The target is a 3-beta hydroxysteroid dehydrogenase/isomerase domain-containing protein from Flavobacteriales, possibly a single domain of it.

Target sequence: MKKAGFIGGSGFIESDIISLLLNKNFDVKVSTTDISRKENYEHLMELDHSENLYVCEIDTQLKSALSNFTKDCDLVIFMNPSDIKF

Starting nanobody binder, numbered sequentially along the chain: QVQLQESGGGLVQAGGSLRLSCAASGSIYEIVSSGWYRQAPGKEREFVAGISSTGRTEYADSVKGRFTISRDNAKNTVYLQMNSLKPEDTAVYYCAVIVLIPPPGNPGVLDVAQYWGQGTQVTVSS

Modelled complex:
Amino acid sequence: MKKAGFIGGSGFIESDIISLLLNKNFDVKVSTTDISRKENYEHLMELDHSENLYVCEIDTQLKSALSNFTKDCDLVIFMNPSDIKF
Amino acid sequence: QVQLQESGGGLVQAGGSLRLSCAASGSIYEIVSSGWYRQAPGKEREFVAGISSTGRTEYADSVKGRFTISRDNAKNTVYLQMNSLKPEDTAVYYCAVIVLIPPPGNPGVLDVAQYWGQGTQVTVSS
């Protein structure tokens, strides 16, 4: 099983990207900065194939945390929400 | 790089129809979402219609029932069928896409990027 790491926000665009990866047979690991704030990721559990989805709390300011998050990924997606305008 | 080519605009009488096309080309891993926006003179750009990678659609209230967004994934092309056109639909229409793109020299990494077309004029006469 291929593994993809997704680092970024939690909006509708993020859900679309994650759903696309799940439909491509990736296990998907999604970063969050605060695992206790379920409103930021709970909607992802409604996606098709969400049994292959894992949410991990990481401190994105720590280089070692990013390295550990990405080291087992075959594909990594970085999203900066400030660069997307609708 | 990604390029968008819009076509299908023009002059049409009220009640008429137009079909806009937006073809995406370049180094694209996947198109995540596509949409149409419009801007009339002196107004802010406004959302018209969008379609996600899973086929979900969204429309502005002002165009619901008259406009239909669709896509052809084999051609990386998104369409806007505009029926029952009104003078207030007069605007420059812009295609926008959100894509996953591979940066050079970084296998296994994708960036999320947004691109805009140059715009195509739609003019609806009374």
């Amino acid at each position: 099983m291929k593994k993809a790491g997704f680092i970024g926000g939690s909006g509708f665009i993020e859900s679309d990207i994650i759903s696309l990866l799940l439909n491509k047979n990736f296990d998907v690991k999604v970063s969050t900065t605060d695992i206790s704030r379920k409103e930021n990721y709970e909607h992802l559990m409604e996606l098709d194939h969400s049994e292959n989805l894992y949410v991990c709390e990481i401190d994105t300011q720590l280089k070692s945390a990013l390295s550990n998050f990405t080291k087992d990924c075959d594909l990594v997606i970085f999203m900066n929400p400030s660069d997307i305008k609708f | 790089q990604v390029q968008l080519q819009e076509s299908g605009g023009g002059l049409v009488q009220a009640g008429g129809s137009l079909r806009l096309s937006c073809a995406a080309s370049g180094s694209i891993y996947e198109i995540v979402s596509s949409g149409w926006y419009r801007q009339a003179p002196g107004k802010e750009r406004e959302f018209v219609a969008g379609i996600s990678s899973t086929g979900r659609t969204e429309y502005a209230d002002s165009v619901k029932g008259r406009f239909t967004i669709s896509r052809d994934n084999a051609k990386n092309t998104v369409y806007l069928q505009m029926n029952s056109l009104k003078p207030e639909d007069t605007a420059v229409y812009y295609c926008a896409v959100i894509v996953l793109i591979p940066p050079p020299g970084n296998p296994g990494v994708l960036d999320v990027a947004q691109y805009w077309g140059q715009g195509t004029q739609v003019t609806v006469s009374s």

All structures and binding effects described here come from computation rather than measurement.

Q: Does the binder mutation A113→E undermine what the starting design already does well against the target?

A: No, it keeps pace in predicted binding. Alanine and glutamate at this CDR3 position both only graze target I84, so the added charge seems to find no partner. The starting design remains the parent sequence, on which the next round builds.

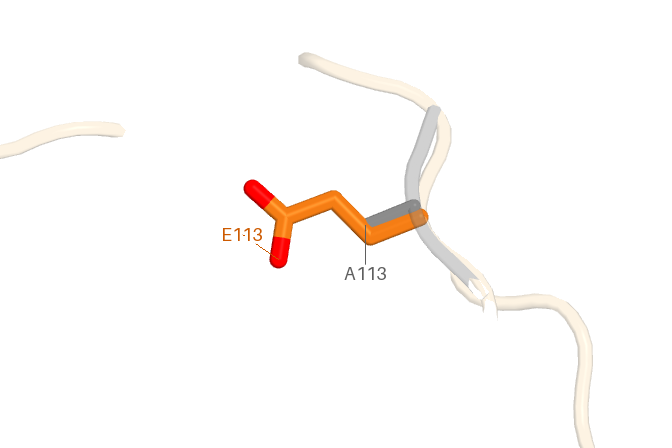
A113→E with no target residue near enough to draw, in close-up colours of gray for the old side chain, orange for the new and blue for the target. Here and below, any dashes link polar atoms that lie close in one sampled model; the text follows the consensus of the predictions, so the two can differ.

Q: Consider R56→K with L100→G. Does the pair raise, lower or preserve predicted binding?

A: It lowers it sharply and is discarded. In the parent, CDR2's R56 forms a salt bridge with target D16, and CDR3's L100 rests against target I17. The variant cannot be placed reliably on the target. Lysine keeps the charge while glycine removes a hydrophobic side chain, making L100→G the likelier cause, though neither is tested alone.

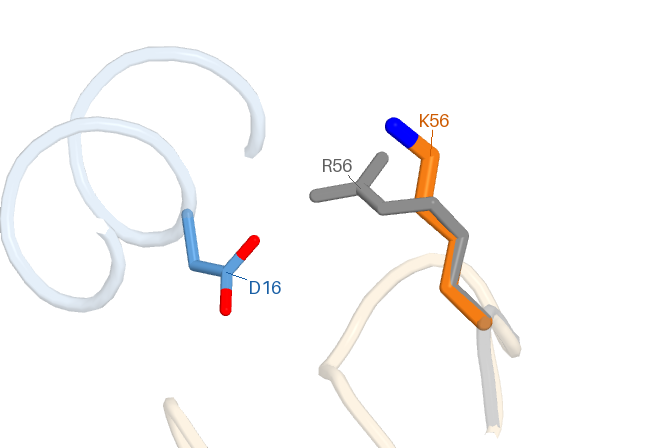
R56→K near target D16, with the variant laid onto the parent's pose.

Q: Explain what I98→V does to the nanobody's binding.

A: It leaves predicted binding about unchanged. Valine, one carbon shorter, still nestles against target I13, I84 and F86 from CDR3, although binder Q114 loses its packing with I84. This hydrophobic patch appears to accept either β-branched residue. The parent keeps I98.

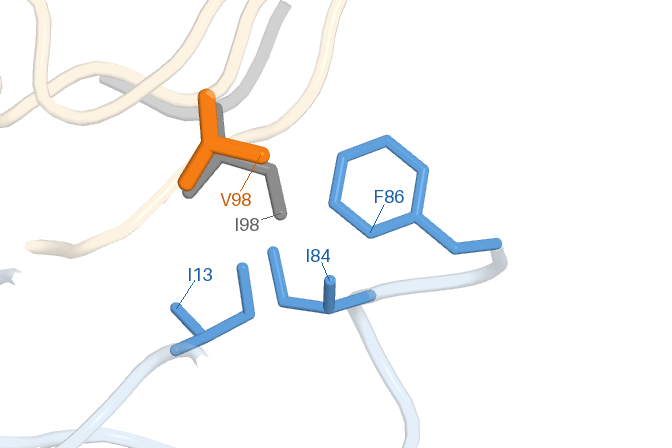
I98→V with target I13, I84 and F86.

Q: If the variant with S33→W and V99→A were made, would it lose grip on the target?

A: No, its grip is predicted to tighten. In CDR1, S33 only brushes target I13 and F86, whereas tryptophan's broad ring lies against both. CDR3 position 99 makes no lasting contact either way, and binder V112 gains a backbone hydrogen bond with target F78. Added hydrophobic burial is a plausible reason, but this round cannot separate the mutations. Both enter the parent sequence.

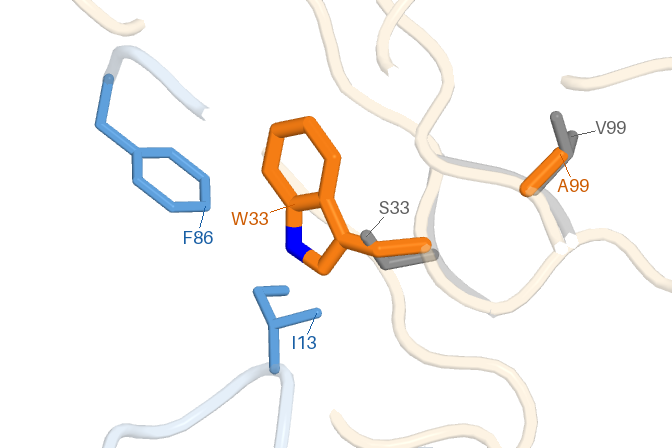
S33→W and V99→A with target I13 and F86.

Q: Does D111→N bring about stronger binding than that of the parent sequence?

A: Yes, stronger binding is predicted, and N111 is carried forward. The mutation replaces a charged CDR3 carboxylate with a neutral amide of similar shape. Both residues only skim target F78, so the contacts do not explain the gain.

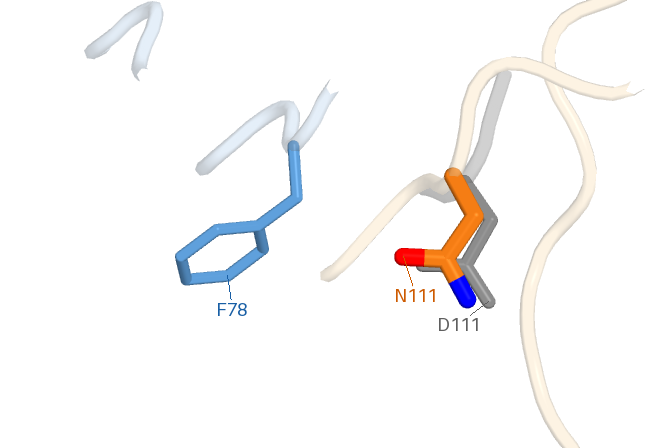
D111→N beside target F78.

Q: Could you tell me whether S53→Y improves the binder's affinity?

A: No, predicted affinity is about steady. Serine in CDR2 lies just within reach of target D16 and L20. Tyrosine settles against L20, and binder Y29 gains contact with target K24, yet the extra contact brings no clear benefit. S53 stays.

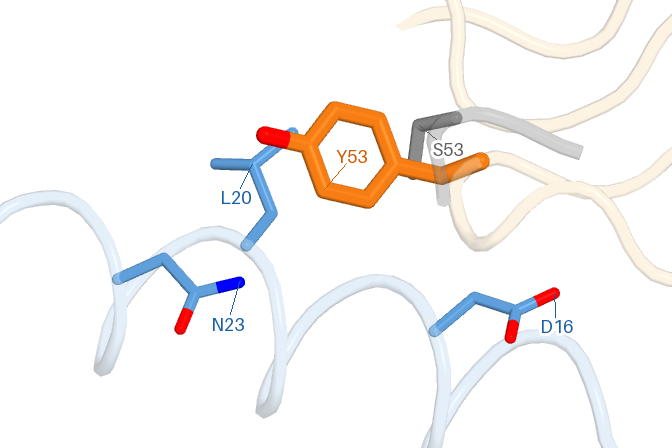
S53→Y with target D16, L20 and N23.

Q: Does N111→S undermine what the parent sequence does well?

A: Yes, it undermines predicted binding, so N111 is retained. Serine grazes target F78 just as asparagine does, and binder L100 adds contact with target I77, leaving the loss unexplained. Since asparagine outperforms both aspartate and serine, being neutral is apparently not enough here.

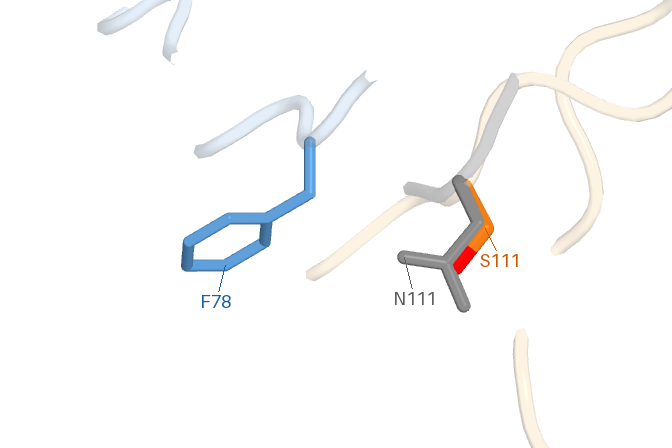
N111→S beside target F78.

Q: Consider Y29→F with V32→T. Do they raise, lower or preserve binding?

A: They lower it in the prediction, and neither is kept. In CDR1, Y29 lightly touches target K24, F26 and L75, while phenylalanine holds no steady contact. Threonine preserves valine's contact with target I17, but binder W33 loses its packing with target I13. A hydroxyl may suit this nonpolar surface poorly, although either mutation could be responsible.

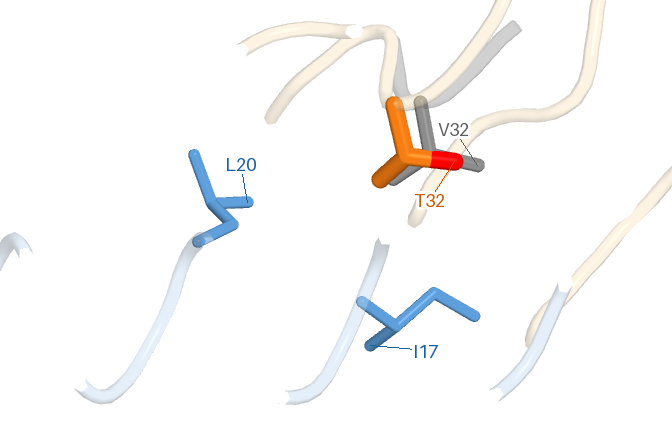
V32→T with target I17 and L20.

Q: Explain what L110→I does to binding.

A: It severely impairs predicted binding and is rejected. CDR3's L110 lies against target L75 and I77, and its backbone hydrogen-bonds to V76 and F78 along that target strand. Isoleucine keeps all of this, and binder L100 gains contact with I77, so the contacts do not account for the drop. The site may be sensitive to where the side chain branches.

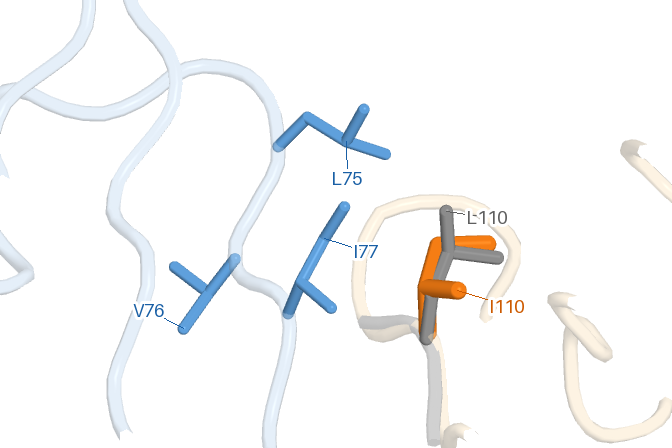
L110→I with target L75, V76 and I77.

Q: If the Q114→W variant were made, would its grip loosen?

A: Yes, its predicted grip loosens greatly. CDR3's Q114 fits against target I84 and K85 and hydrogen-bonds to the K85 backbone. Tryptophan loses that bond and merely brushes D83, K85 and F86. Binder W33 also loses packing with F86, and binder I98 with I84 and F86, while L100 gains target I77. The bulky ring probably displaces the target's terminal loop. Q114 stays.

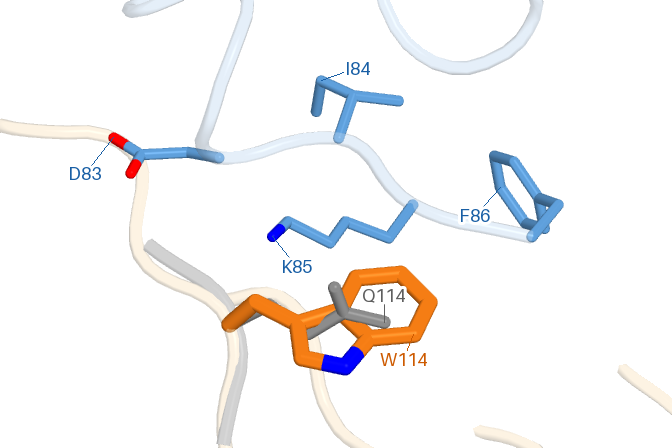
Q114→W with target D83, I84, K85 and F86.

Q: Does V109→S bring about stronger binding than the parent's?

A: No, predicted binding weakens, and the parent is unchanged. Valine in CDR3 presses against the ring of target F78, whereas serine makes only glancing contact with L75, V76 and F78. A small polar side chain is probably a poor partner for that aromatic surface.

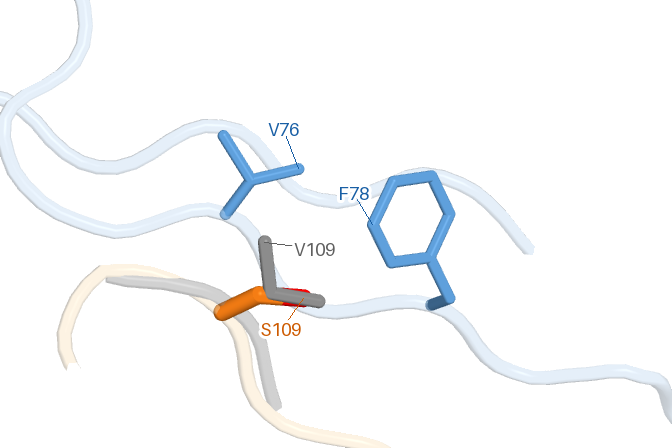
V109→S with target V76 and F78.

Q: Could you tell me whether S52→H with L100→K improves affinity?

A: No, predicted affinity drops steeply, and both are discarded. In the parent, CDR2's S52 grazes target D16 and L100 covers target I17. The variant has no dependable modelled position. Both pairs that replace L100 fare this way, suggesting that a hydrophobic residue matters there, but the accompanying mutations leave this unproven.

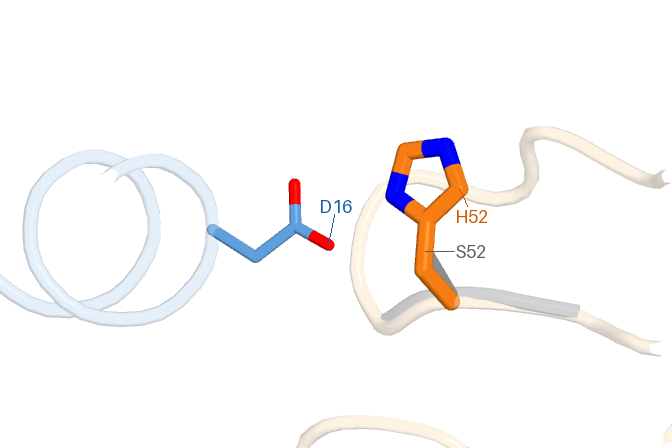
S52→H near target D16, with the variant laid onto the parent's pose.

Q: Does L110→F undermine what the parent sequence does well?

A: Yes, it undermines predicted binding. Phenylalanine keeps the backbone bonds to target V76 and F78 and the contact with L75, but loses I77, which binder L100 now meets. Together with the isoleucine result, this suggests that the site needs leucine's shape as well as its hydrophobicity. L110 stays.

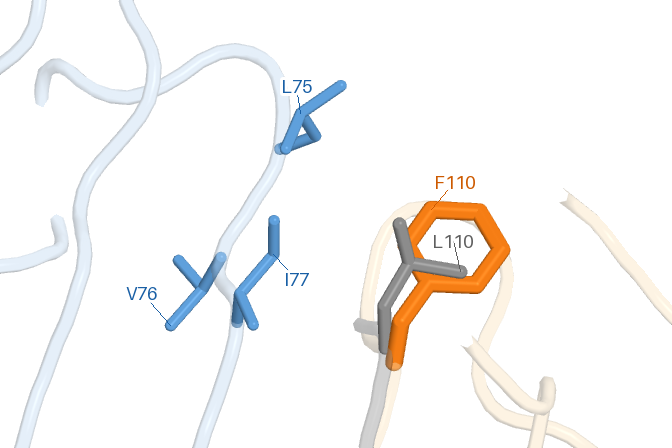
L110→F with target L75, V76 and I77.

Q: Consider I98→L together with L110→F. Do they raise, lower or preserve binding?

A: They lower predicted binding sharply and are not kept. F110 again loses target I77, while L98 retains target I13, I84 and F86. Binder L100 shifts from target I17 to I77, and binder S52 moves against target D16. The loss exceeds that from L110→F alone, so I98→L seems to add a cost in this setting, perhaps because leucine lacks the β-branch of isoleucine and valine.

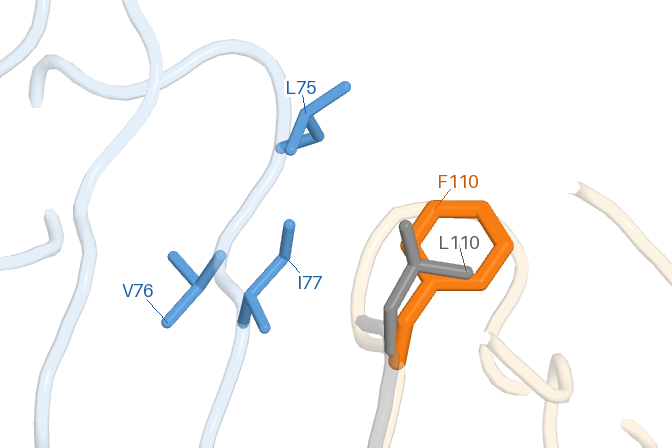
L110→F in the double variant, with target L75, V76 and I77.

Q: Explain what V109→N does to binding.

A: It impairs predicted binding, so V109 remains. Asparagine still lies against target F78, and binder Y29 and L100 gain contact with target L75 and I77, respectively. Lost contact therefore cannot explain both this result and serine's. More likely, the position favors a nonpolar side chain or valine's tendency to adopt a strand conformation.

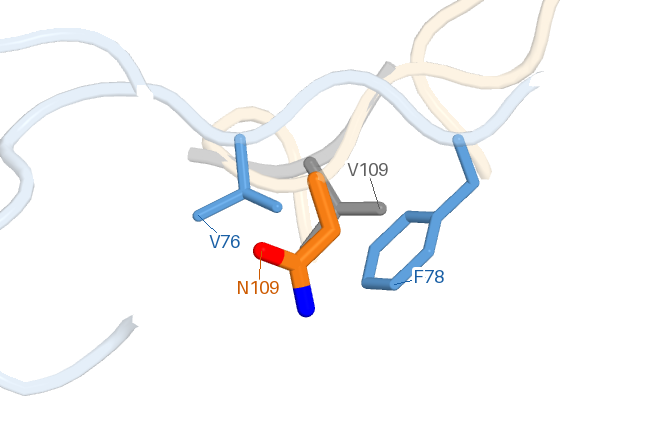
V109→N with target V76 and F78.

Q: If the S52→R variant were made, would it lose grip on the target?

A: No, its grip is expected to tighten. Serine scarcely reaches target D16, but arginine forms a salt bridge with it and also lies against target F12. Binder R56 gives up its own bridge to D16. The advantage may come from one long side chain serving both the acid and the aromatic ring. R52 joins the parent sequence.

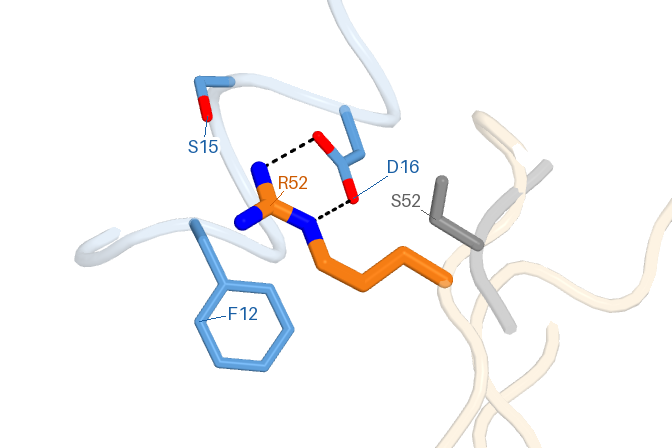
S52→R with target F12, S15 and D16.

Q: Does Y29→R bring about stronger binding than the parent's?

A: No, predicted binding roughly matches it. Tyrosine only brushes target K24 and L75, and arginine only L75. This CDR1 position seems peripheral enough to tolerate very different chemistry. Y29 is kept.

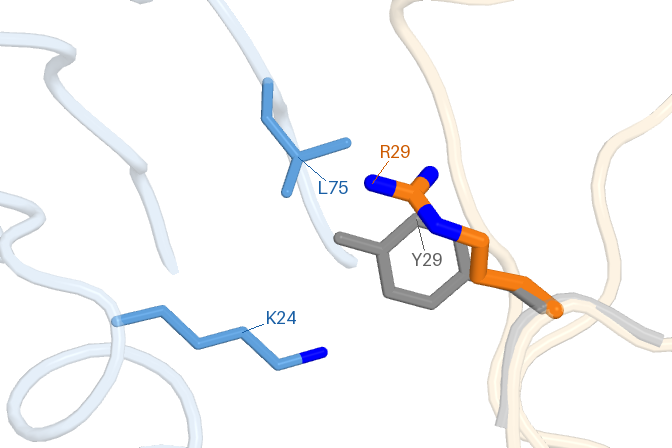
Y29→R with target K24 and L75.

Q: Could you tell me whether W33→G improves affinity?

A: No, predicted affinity falls a long way, and W33 stays. Tryptophan now lies against target F12, I13 and F86, while glycine maintains no contact. Packing with target I84 also passes from binder Q114 to V112. This single mutation supports the idea that the large ring anchors the hydrophobic patch, though glycine's flexibility may contribute to the loss.

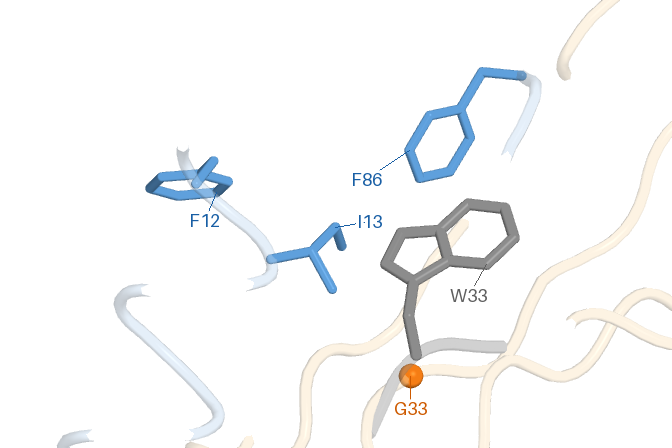
W33→G with target F12, I13 and F86.

Q: Does E30→I with V32→L undermine what the parent sequence does well?

A: No, the pair keeps pace in predicted binding. In CDR1, E30 rests against target L20, which isoleucine only grazes. Leucine preserves valine's contacts with target I13 and I17, but binder W33 loses I13 and binder V112 loses I17. The larger residue may simply take over space from its neighbors. Neither mutation is adopted.

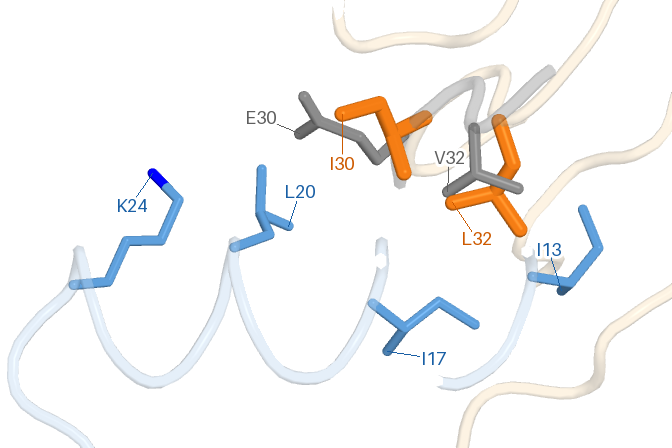
V32→L and E30→I with target I13, I17, L20 and K24.

The best design carries S33→W, S52→R, V99→A and D111→N. It is predicted to bind far better than the starting nanobody, and its interface is modelled with confidence.

Final sequence: QVQLQESGGGLVQAGGSLRLSCAASGSIYEIVWSGWYRQAPGKEREFVAGIRSTGRTEYADSVKGRFTISRDNAKNTVYLQMNSLKPEDTAVYYCAVIALIPPPGNPGVLNVAQYWGQGTQVTVSS

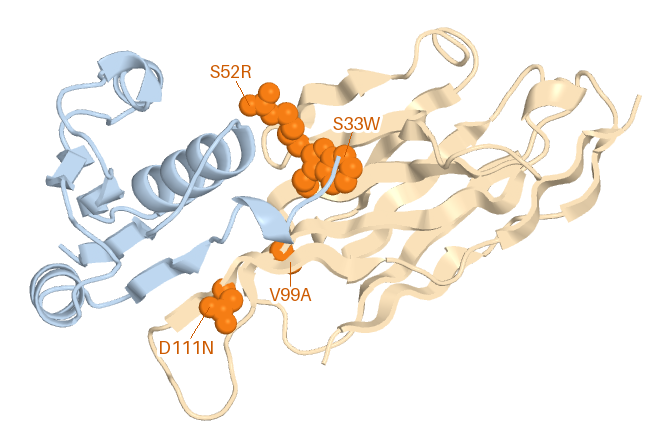
The final complex, with the target in pale blue, the binder in pale orange and the side chains that differ from the start as orange spheres.

Against this target, the predictions favor a CDR3 that pairs backbone to backbone with target V76 and F78, through binder G108, L110 and V112. Along that stretch they prefer valine at 109 against target F78, leucine at 110 against L75 and I77, and asparagine at 111, for reasons the contacts do not reveal.

They also favor hydrophobic cover for the target's helix and terminal loop. That means a large aromatic at binder position 33 for target F12, I13 and F86, isoleucine or valine at 98 for I13, I84 and F86, and probably aliphatic residues at 32 and 100 for I17. Framework Y37 against target F86 and binder V112 against I17 and M79 complete this cover, though neither is varied. The favored polar partners are arginine at 52 for target D16 and glutamine at 114 for the K85 backbone.

The predictions argue against removing the side chain at binder position 33, placing serine or asparagine at 109, reshaping L110 or crowding 114 with tryptophan, and less certainly against glycine or lysine at 100. The single mutations at 29, 53 and 113 make little predicted difference.